Mutating a nanobody against an Hpt domain-containing protein

The target is an Hpt domain-containing protein from Marinospirillum celere.

Target sequence: MVLNELRELRLGFVHGLASRYQRIDRALVTKSLFDLYKEIHNLAGAAGAYQFEELGQQALQLDALLRVQLNKVDSETVDWVPITQEVQVVLTLTQQAIKGQ

Starting nanobody, numbered sequentially: EVQLVESGGGLVQAGGSLRLSCAASGSTISRYVLGWYRQAPGKQRVVVASITSRGTTFYSNSVKGRFTISRDNAKNTVYLQMNSLKPEDTAVYYCWLYVSPDRDYWGQGTQVTVSS

Co-folded model of the target and the binder:
């Protein structure tokens, strides 16, 4: 990948971060575990690829936690306390990446 | 090569306590999520607890308030303190290291048996 193409892709990623922020926040507010997992899984892959390493790293932490909750065998309620804690970290880092434009 | 070695399992009376340890080698654990799963005879492996690199913990409902996961990154080790043990906690306990969706690691397991 040539440097100019990477720069353009990185700019596209940043321009999409505000929308990602809103979708993540909405999934948390509505307690949609699967929607949250989908958004975090996609963010973790994309953020690392475009040199947002800390954002990608923290998205991986949350991805693991969400996978753990999705793979519970019983129908008991999701524990949203640790999820909310890790989502706040990811949202903060997402805002920081937006702000650095 | 990443390896996880569990220890601390055994036979204990109901109401007792055990502390499981999982020593990692071949990778430092400081950046990764770790956890404990268990598998009772004839059942599928299920999550018990997990801990993020930041120290955020998750517990299954069946162990919440009785079990505590912790990590010591300097010793490259994760722990599970199990208190108020019940016969239904009888299982093989597995250490789990999450690197990425396509790369996680498991220990060989340690047997915990809780007698009534």
């Amino acid at each position: 990948m040539v440097l100019n193409e990477l720069r353009e892709l990185r700019l596209g990623f940043v321009h999409g971060l505000a929308s990602r922020y809103q979708r993540i926040d909405r999934a948390l507010v509505t307690k949609s575990l699967f929607d949250l997992y989908k958004e975090i899984h996609n963010l973790a892959g994309a953020a690392g690829a475009y040199q947002f390493e800390e954002l990608g790293q923290q998205a991986l932490q949350l991805d693991a936690l969400l996978r753990v909750q999705l793979n519970k065998v019983d129908s008991e309620t999701v524990d949203w306390v640790p999820i909310t804690q890790e989502v706040q970290v990811v949202l903060t880092l997402t805002q920081q990446a937006i702000k650095g434009q | 090569e990443v390896q996880l070695v569990e220890s601390g399992g055994g036979l204990v009376q109901a109401g007792g306590s055990l502390r499981l340890s999982c020593a990692a080698s071949g990778s430092t654990i400081s950046r990764y999520v770790l956890g404990w799963y268990r598998q009772a005879p004839g059942k599928q492996r299920v999550v018990v607890a997990s801990i993020t690199s930041r120290g955020t913990t998750f517990y299954s409902n069946s162990v919440k308030g009785r079990f505590t996961i912790s990590r010591d990154n300097a010793k490259n080790t994760v722990y599970l303190q199990m208190n108020s043990l019940k016969p239904e906690d009888t299982a093989v306990y597995y250490c789990w290291l999450y690197v990425s969706p396509d790369r996680d690691y498991w220990g060989q397991g340690t047997q915990v048996t809780v007698s009534s």

All structures and effects here come from comparing computed predictions, and none is measured.

The first mutant, Y32S with D104A, scores far below the starting design, which remains the template (the best design so far). Y32 in CDR1 only grazes the target's Q61, while D104 in CDR3 forms a salt bridge with the target's R67. Alanine cannot keep that charge pair, but the mutant has no reliable pose, so either mutation could be responsible.

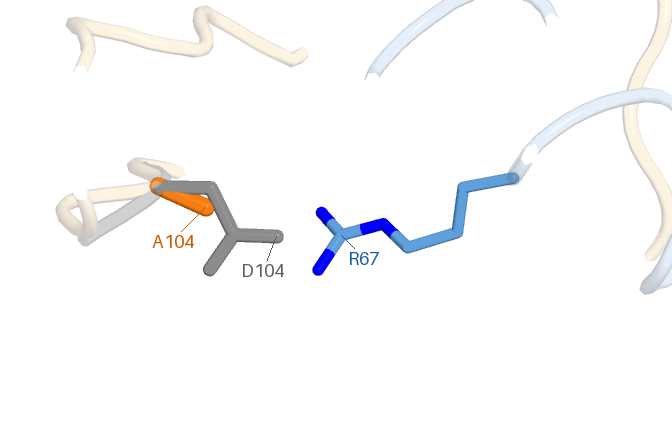
D104A near the target's R67, overlaid on the template's pose, with the old side chain gray, the new one orange and target residues blue. These views use one predicted model apiece and draw its polar contacts as dashes; the discussion ignores those that don't recur across predictions.

Combining R31E, Y32I and R54S is predicted to be very harmful. In the template, R31's backbone hydrogen-bonds to the target's Q57 and Q61, and R54 in CDR2 lies against its Q58 and V89. Removing both arginines and adding a glutamate may suit this acidic neighborhood poorly, though the mutant docks too uncertainly to tell.

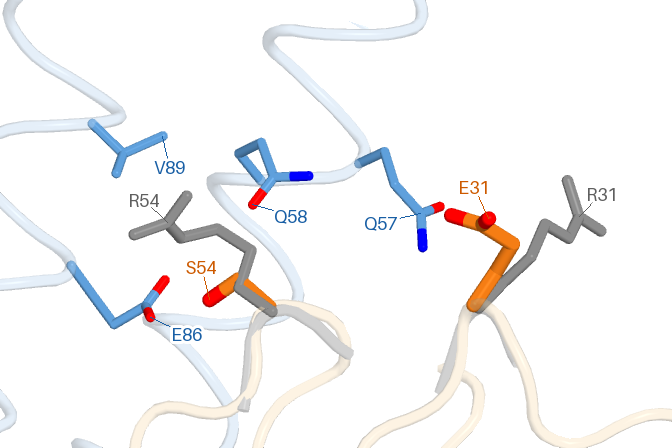
R31E and R54S overlaid on the template's pose, with target Q57, Q58, E86 and V89.

V33I with F58Y scores above the template and replaces it. I33 in CDR1 keeps valine's packing on the target's Q61 and A64 and adds a backbone hydrogen bond to Q61. Y58 in CDR2 still covers target L65, V68, Q69, D79 and P82, and now hydrogen-bonds to K72. Both mutations plausibly help by extending a side chain that already fits.

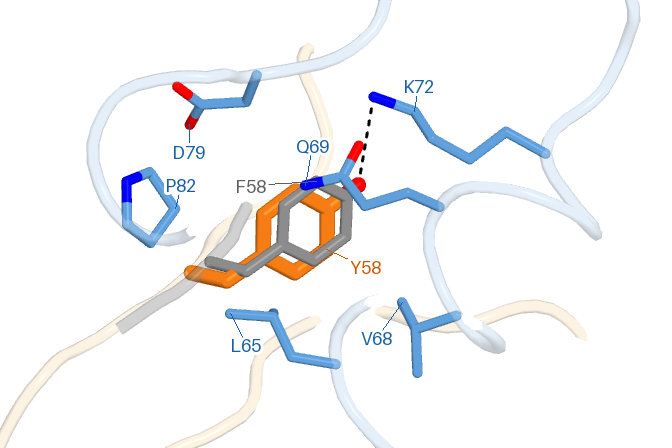
F58Y among target L65, V68, Q69, K72, D79 and P82.

S50L with V99R is a predicted gain, and both are carried forward. Serine 50 in CDR2 hardly reaches the target's L65, whereas leucine packs against L65 and V68. R99 in CDR3 only brushes target Q57 and L60, so filling the hydrophobic patch is the likelier explanation, although the two are not tested separately.

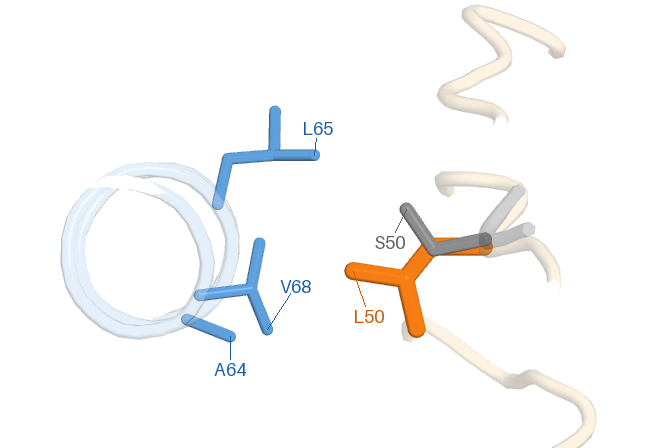
S50L beside target A64, L65 and V68.

The T52L, S53P and S100R mutant is predicted to bind much worse and finds no dependable pose. In CDR2, T52 hydrogen-bonds to the target's E86 and S53 to its Q58 and Q61, while S100 in CDR3 just skims target L60. Leucine and proline both lack the hydroxyl, and proline also constrains the loop, which may undo this polar anchor.

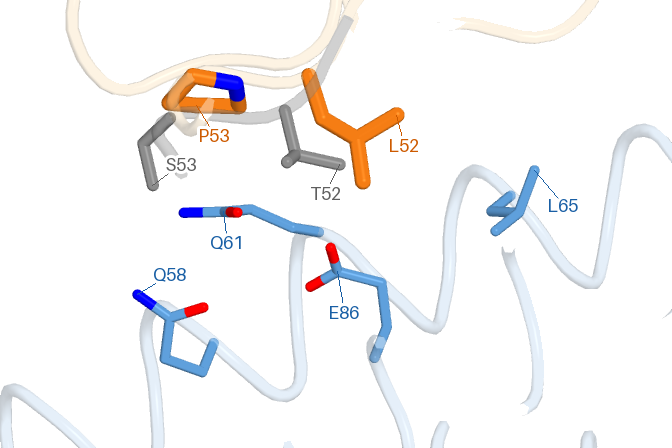
T52L and S53P with target Q58, Q61, L65 and E86.

R54L, T56Q and W96D together give a large predicted loss. R54 rests on the target's Q58 and V89, and T56 sits against its P82, Q85 and E86, hydrogen-bonding to the last. W96 scarcely meets the target, but swapping it for an acid could disturb the base of CDR3. Without a trustworthy pose, that remains a guess.

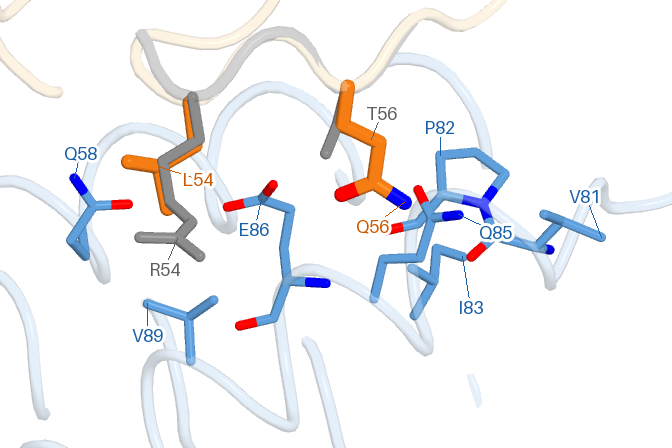
T56Q and R54L overlaid on the template's pose, near target Q58, P82, Q85, E86 and V89.

L50W with S53G scores far below the template, and the model cannot place it with confidence. Tryptophan may be too bulky for leucine's spot on the target's L65 and V68, and glycine has no side chain to hydrogen-bond with target Q58 and Q61.

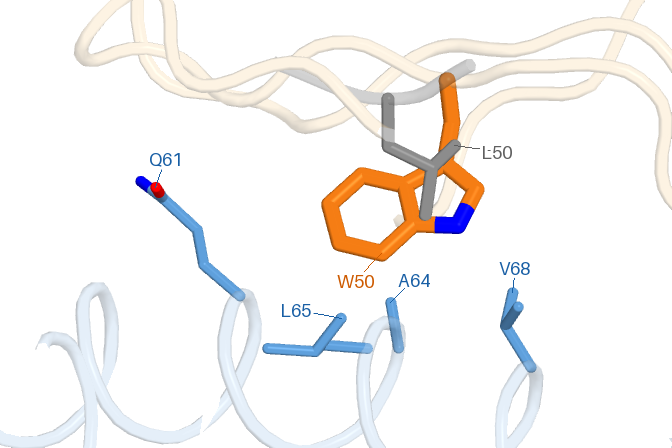
L50W against target Q61, A64, L65 and V68.

Pairing S53R with P101S is predicted to be very harmful. R53 gains a salt bridge to the target's E54 but gives up serine's side-chain hydrogen bonds to Q58 and Q61, and the binder's R31 loses its own bridge to E54. In CDR3, S101 only grazes the target L60 that proline packed on. The new charge pair thus looks like a swap that leaves the other losses unpaid.

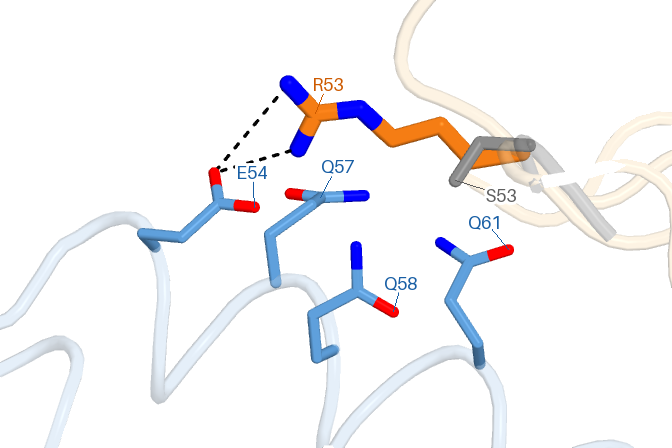
S53R with target E54, Q57, Q58 and Q61.

R54Y with Y58M is predicted to bind worse. Y54 touches the same target residues as arginine, Q58 and V89, but carries no charge. M58 keeps target V68, Q69 and P82 and picks up L65, yet no longer reaches K72. The missing charge, the missing ring at 58, or both could account for it.

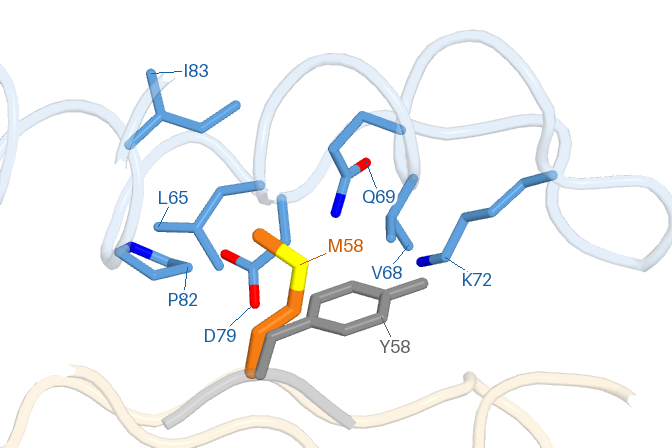
Y58M among target L65, V68, Q69, K72, D79, P82 and I83.

Y32R with L50F comes out as a large predicted loss. R32 trades packing on the target's Q57 for a hydrogen bond, and F50 meets L65 and V68 as leucine did. However, the binder's I33 and T52 both lose L65, and R31 loses its backbone bond to target Q61, suggesting that the larger ring may push its neighbors away.

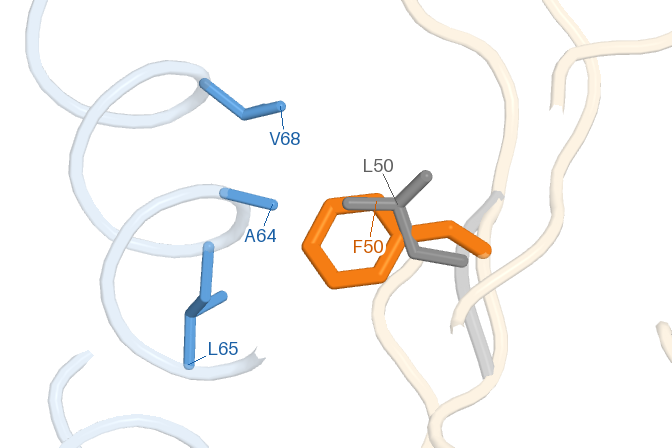
L50F beside target A64, L65 and V68.

The triple mutant T56Y, Y98Q and P101M scores above the template and takes its place. In CDR3, M101 extends proline's contact with the target's L60 to H41 and A44, a good match for a long, flexible, nonpolar side chain. The other two give up contacts: Q98 keeps L60 but loses A64 and R67, and Y56 keeps Q85 but loses P82 and the hydrogen bond to E86. Meanwhile, the binder's R54 gains a salt bridge to target E54, and R99 a backbone hydrogen bond to Q57. These additions may outweigh the losses, but no single mutation can be credited.

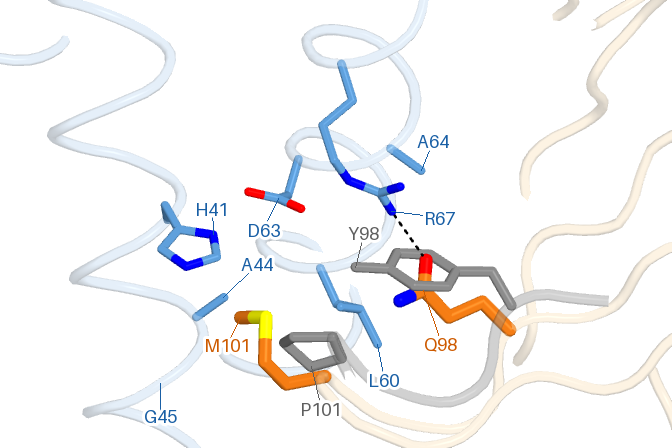
Y98Q and P101M with target H41, A44, G45, L60, D63, A64 and R67.

With R31T, L50Q and T52L, the design is predicted to bind much worse. T31 preserves the backbone bond to the target's Q61, and L52 packs on Q61 and L65. Polar Q50, though, makes no lasting contact, and the binder's V47 also lets go of target V68. Abandoning that hydrophobic patch is a likely cost.

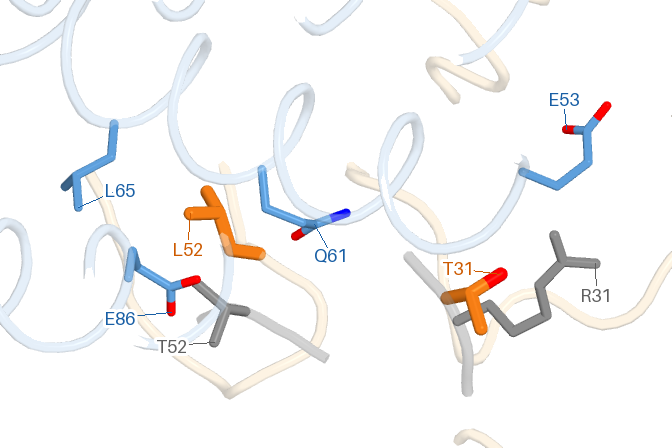
R31T and T52L with target E53, Q61, L65 and E86.

Y32S with Y56L scores below the template. Serine is too short to keep Y32's packing on the target's Q57. L56 touches both P82 and Q85 on the target, but the binder's R54 loses its bridge to E54 and T52 slips off L65. Every mutant lacking Y32 so far does worse, which hints that its ring matters.

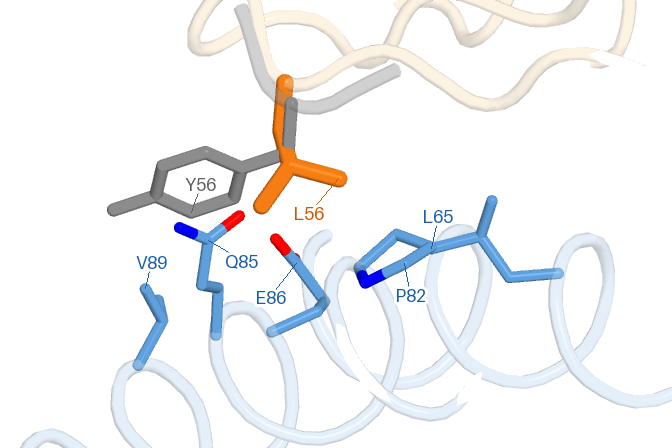
Y56L near target L65, P82, Q85, E86 and V89.

Y32R, L50R and S53A are predicted to be very harmful together, and no credible pose emerges. They remove the ring on the target's Q57, put a charge where leucine covered L65 and V68, and delete the hydroxyl serving Q58 and Q61. Any of these could be enough.

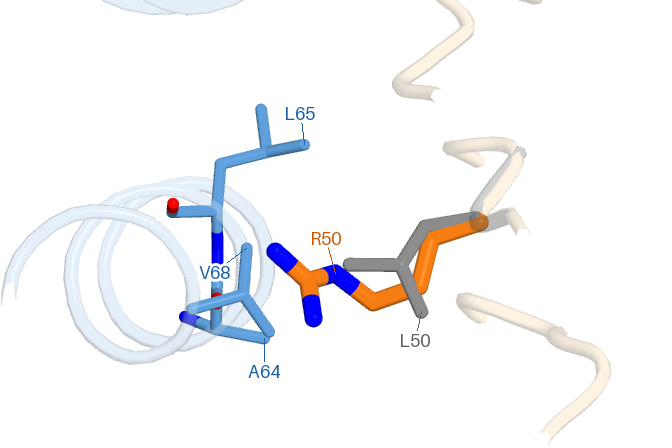
L50R overlaid on the template's pose, beside target A64, L65 and V68.

R31K with Y56F is predicted to be harmless, scoring about level with the template, which stays. K31 keeps the positive charge and the backbone bond to the target's Q61. F56 spreads from target Q85 onto E86 and V89 with no net benefit, so the tyrosine hydroxyl appears dispensable.

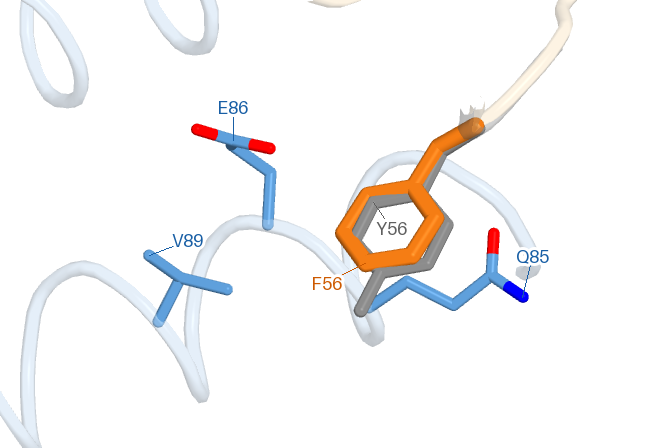
Y56F with target Q85, E86 and V89.

I33Q with L50M scores far below the template. Both new side chains keep the old contacts, target Q61 for position 33 and L65 and V68 for 50, and both add A64. The binder's Y58 loses target Q69 and D79, and R99 its bond to Q57, so the pose may shift, but the contacts do not readily explain so large a drop.

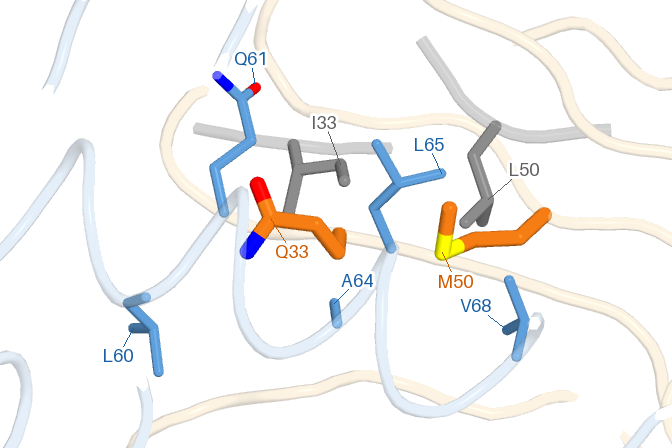
L50M and I33Q with target L60, Q61, A64, L65 and V68.

I33W with Q98A is a large predicted loss, with no convincing pose. Tryptophan probably crowds the target's Q61 where isoleucine fits, and alanine may be too short to reach target L60 as Q98 does.

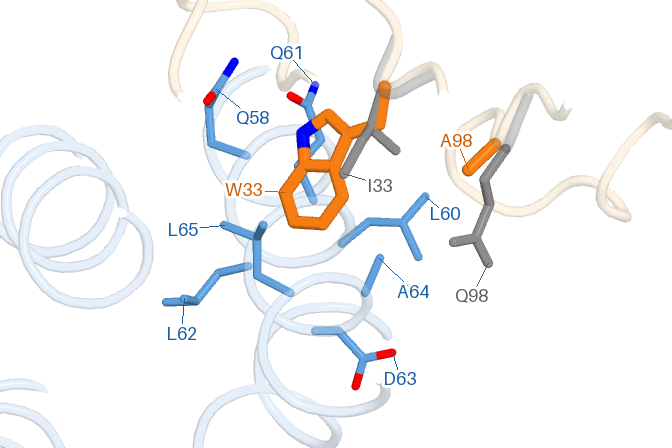
I33W and Q98A overlaid on the template's pose, near target Q58, L60, Q61, A64 and L65.

The best design overall carries V33I, S50L, T56Y, F58Y, Y98Q, V99R and P101M. It scores far above the start, and its interface is predicted with confidence.

Final sequence: EVQLVESGGGLVQAGGSLRLSCAASGSTISRYILGWYRQAPGKQRVVVALITSRGYTYYSNSVKGRFTISRDNAKNTVYLQMNSLKPEDTAVYYCWLQRSMDRDYWGQGTQVTVSS

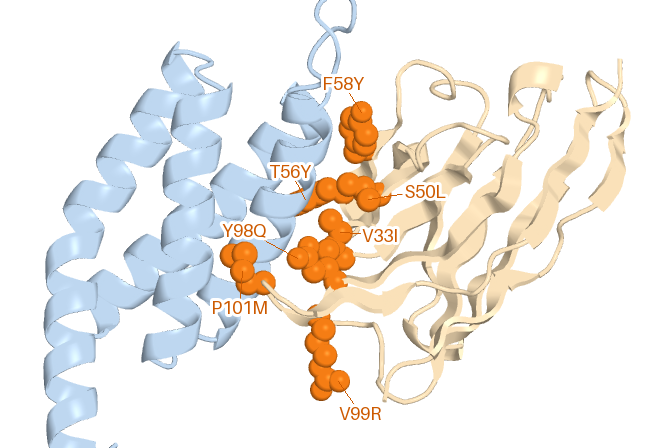
The final complex, with the target pale blue, the binder pale orange and side chains that differ from the start as orange spheres.

For this target, the predictions favor medium-sized aliphatic side chains at the center of the interface: the binder's L50, backed by V47 and T52, over the target's L65 and V68, and I33 against its Q61. Next to these, they favor a small hydroxyl at binder position 53 to hydrogen-bond with target Q58 and Q61, a residue that the backbone of binder position 31 also engages.

Around that center, the preferred design puts Y32 on the target's Q57, Y58 across its V68, Q69, K72 and D79, and either tyrosine or phenylalanine at 56 on its Q85. The binder's R54 and K64 pair with target E54 and D79. In CDR3, Q98 and M101 cover target L60, with the methionine reaching H41 and A44.

The predictions argue against aromatic, polar or charged replacements for L50 (even methionine appears in a large loss), against tryptophan or glutamine at 33, and against giving up Y32, S53 or R54. Since every mutant changes several residues at once, these preferences are inferred from patterns across mutants.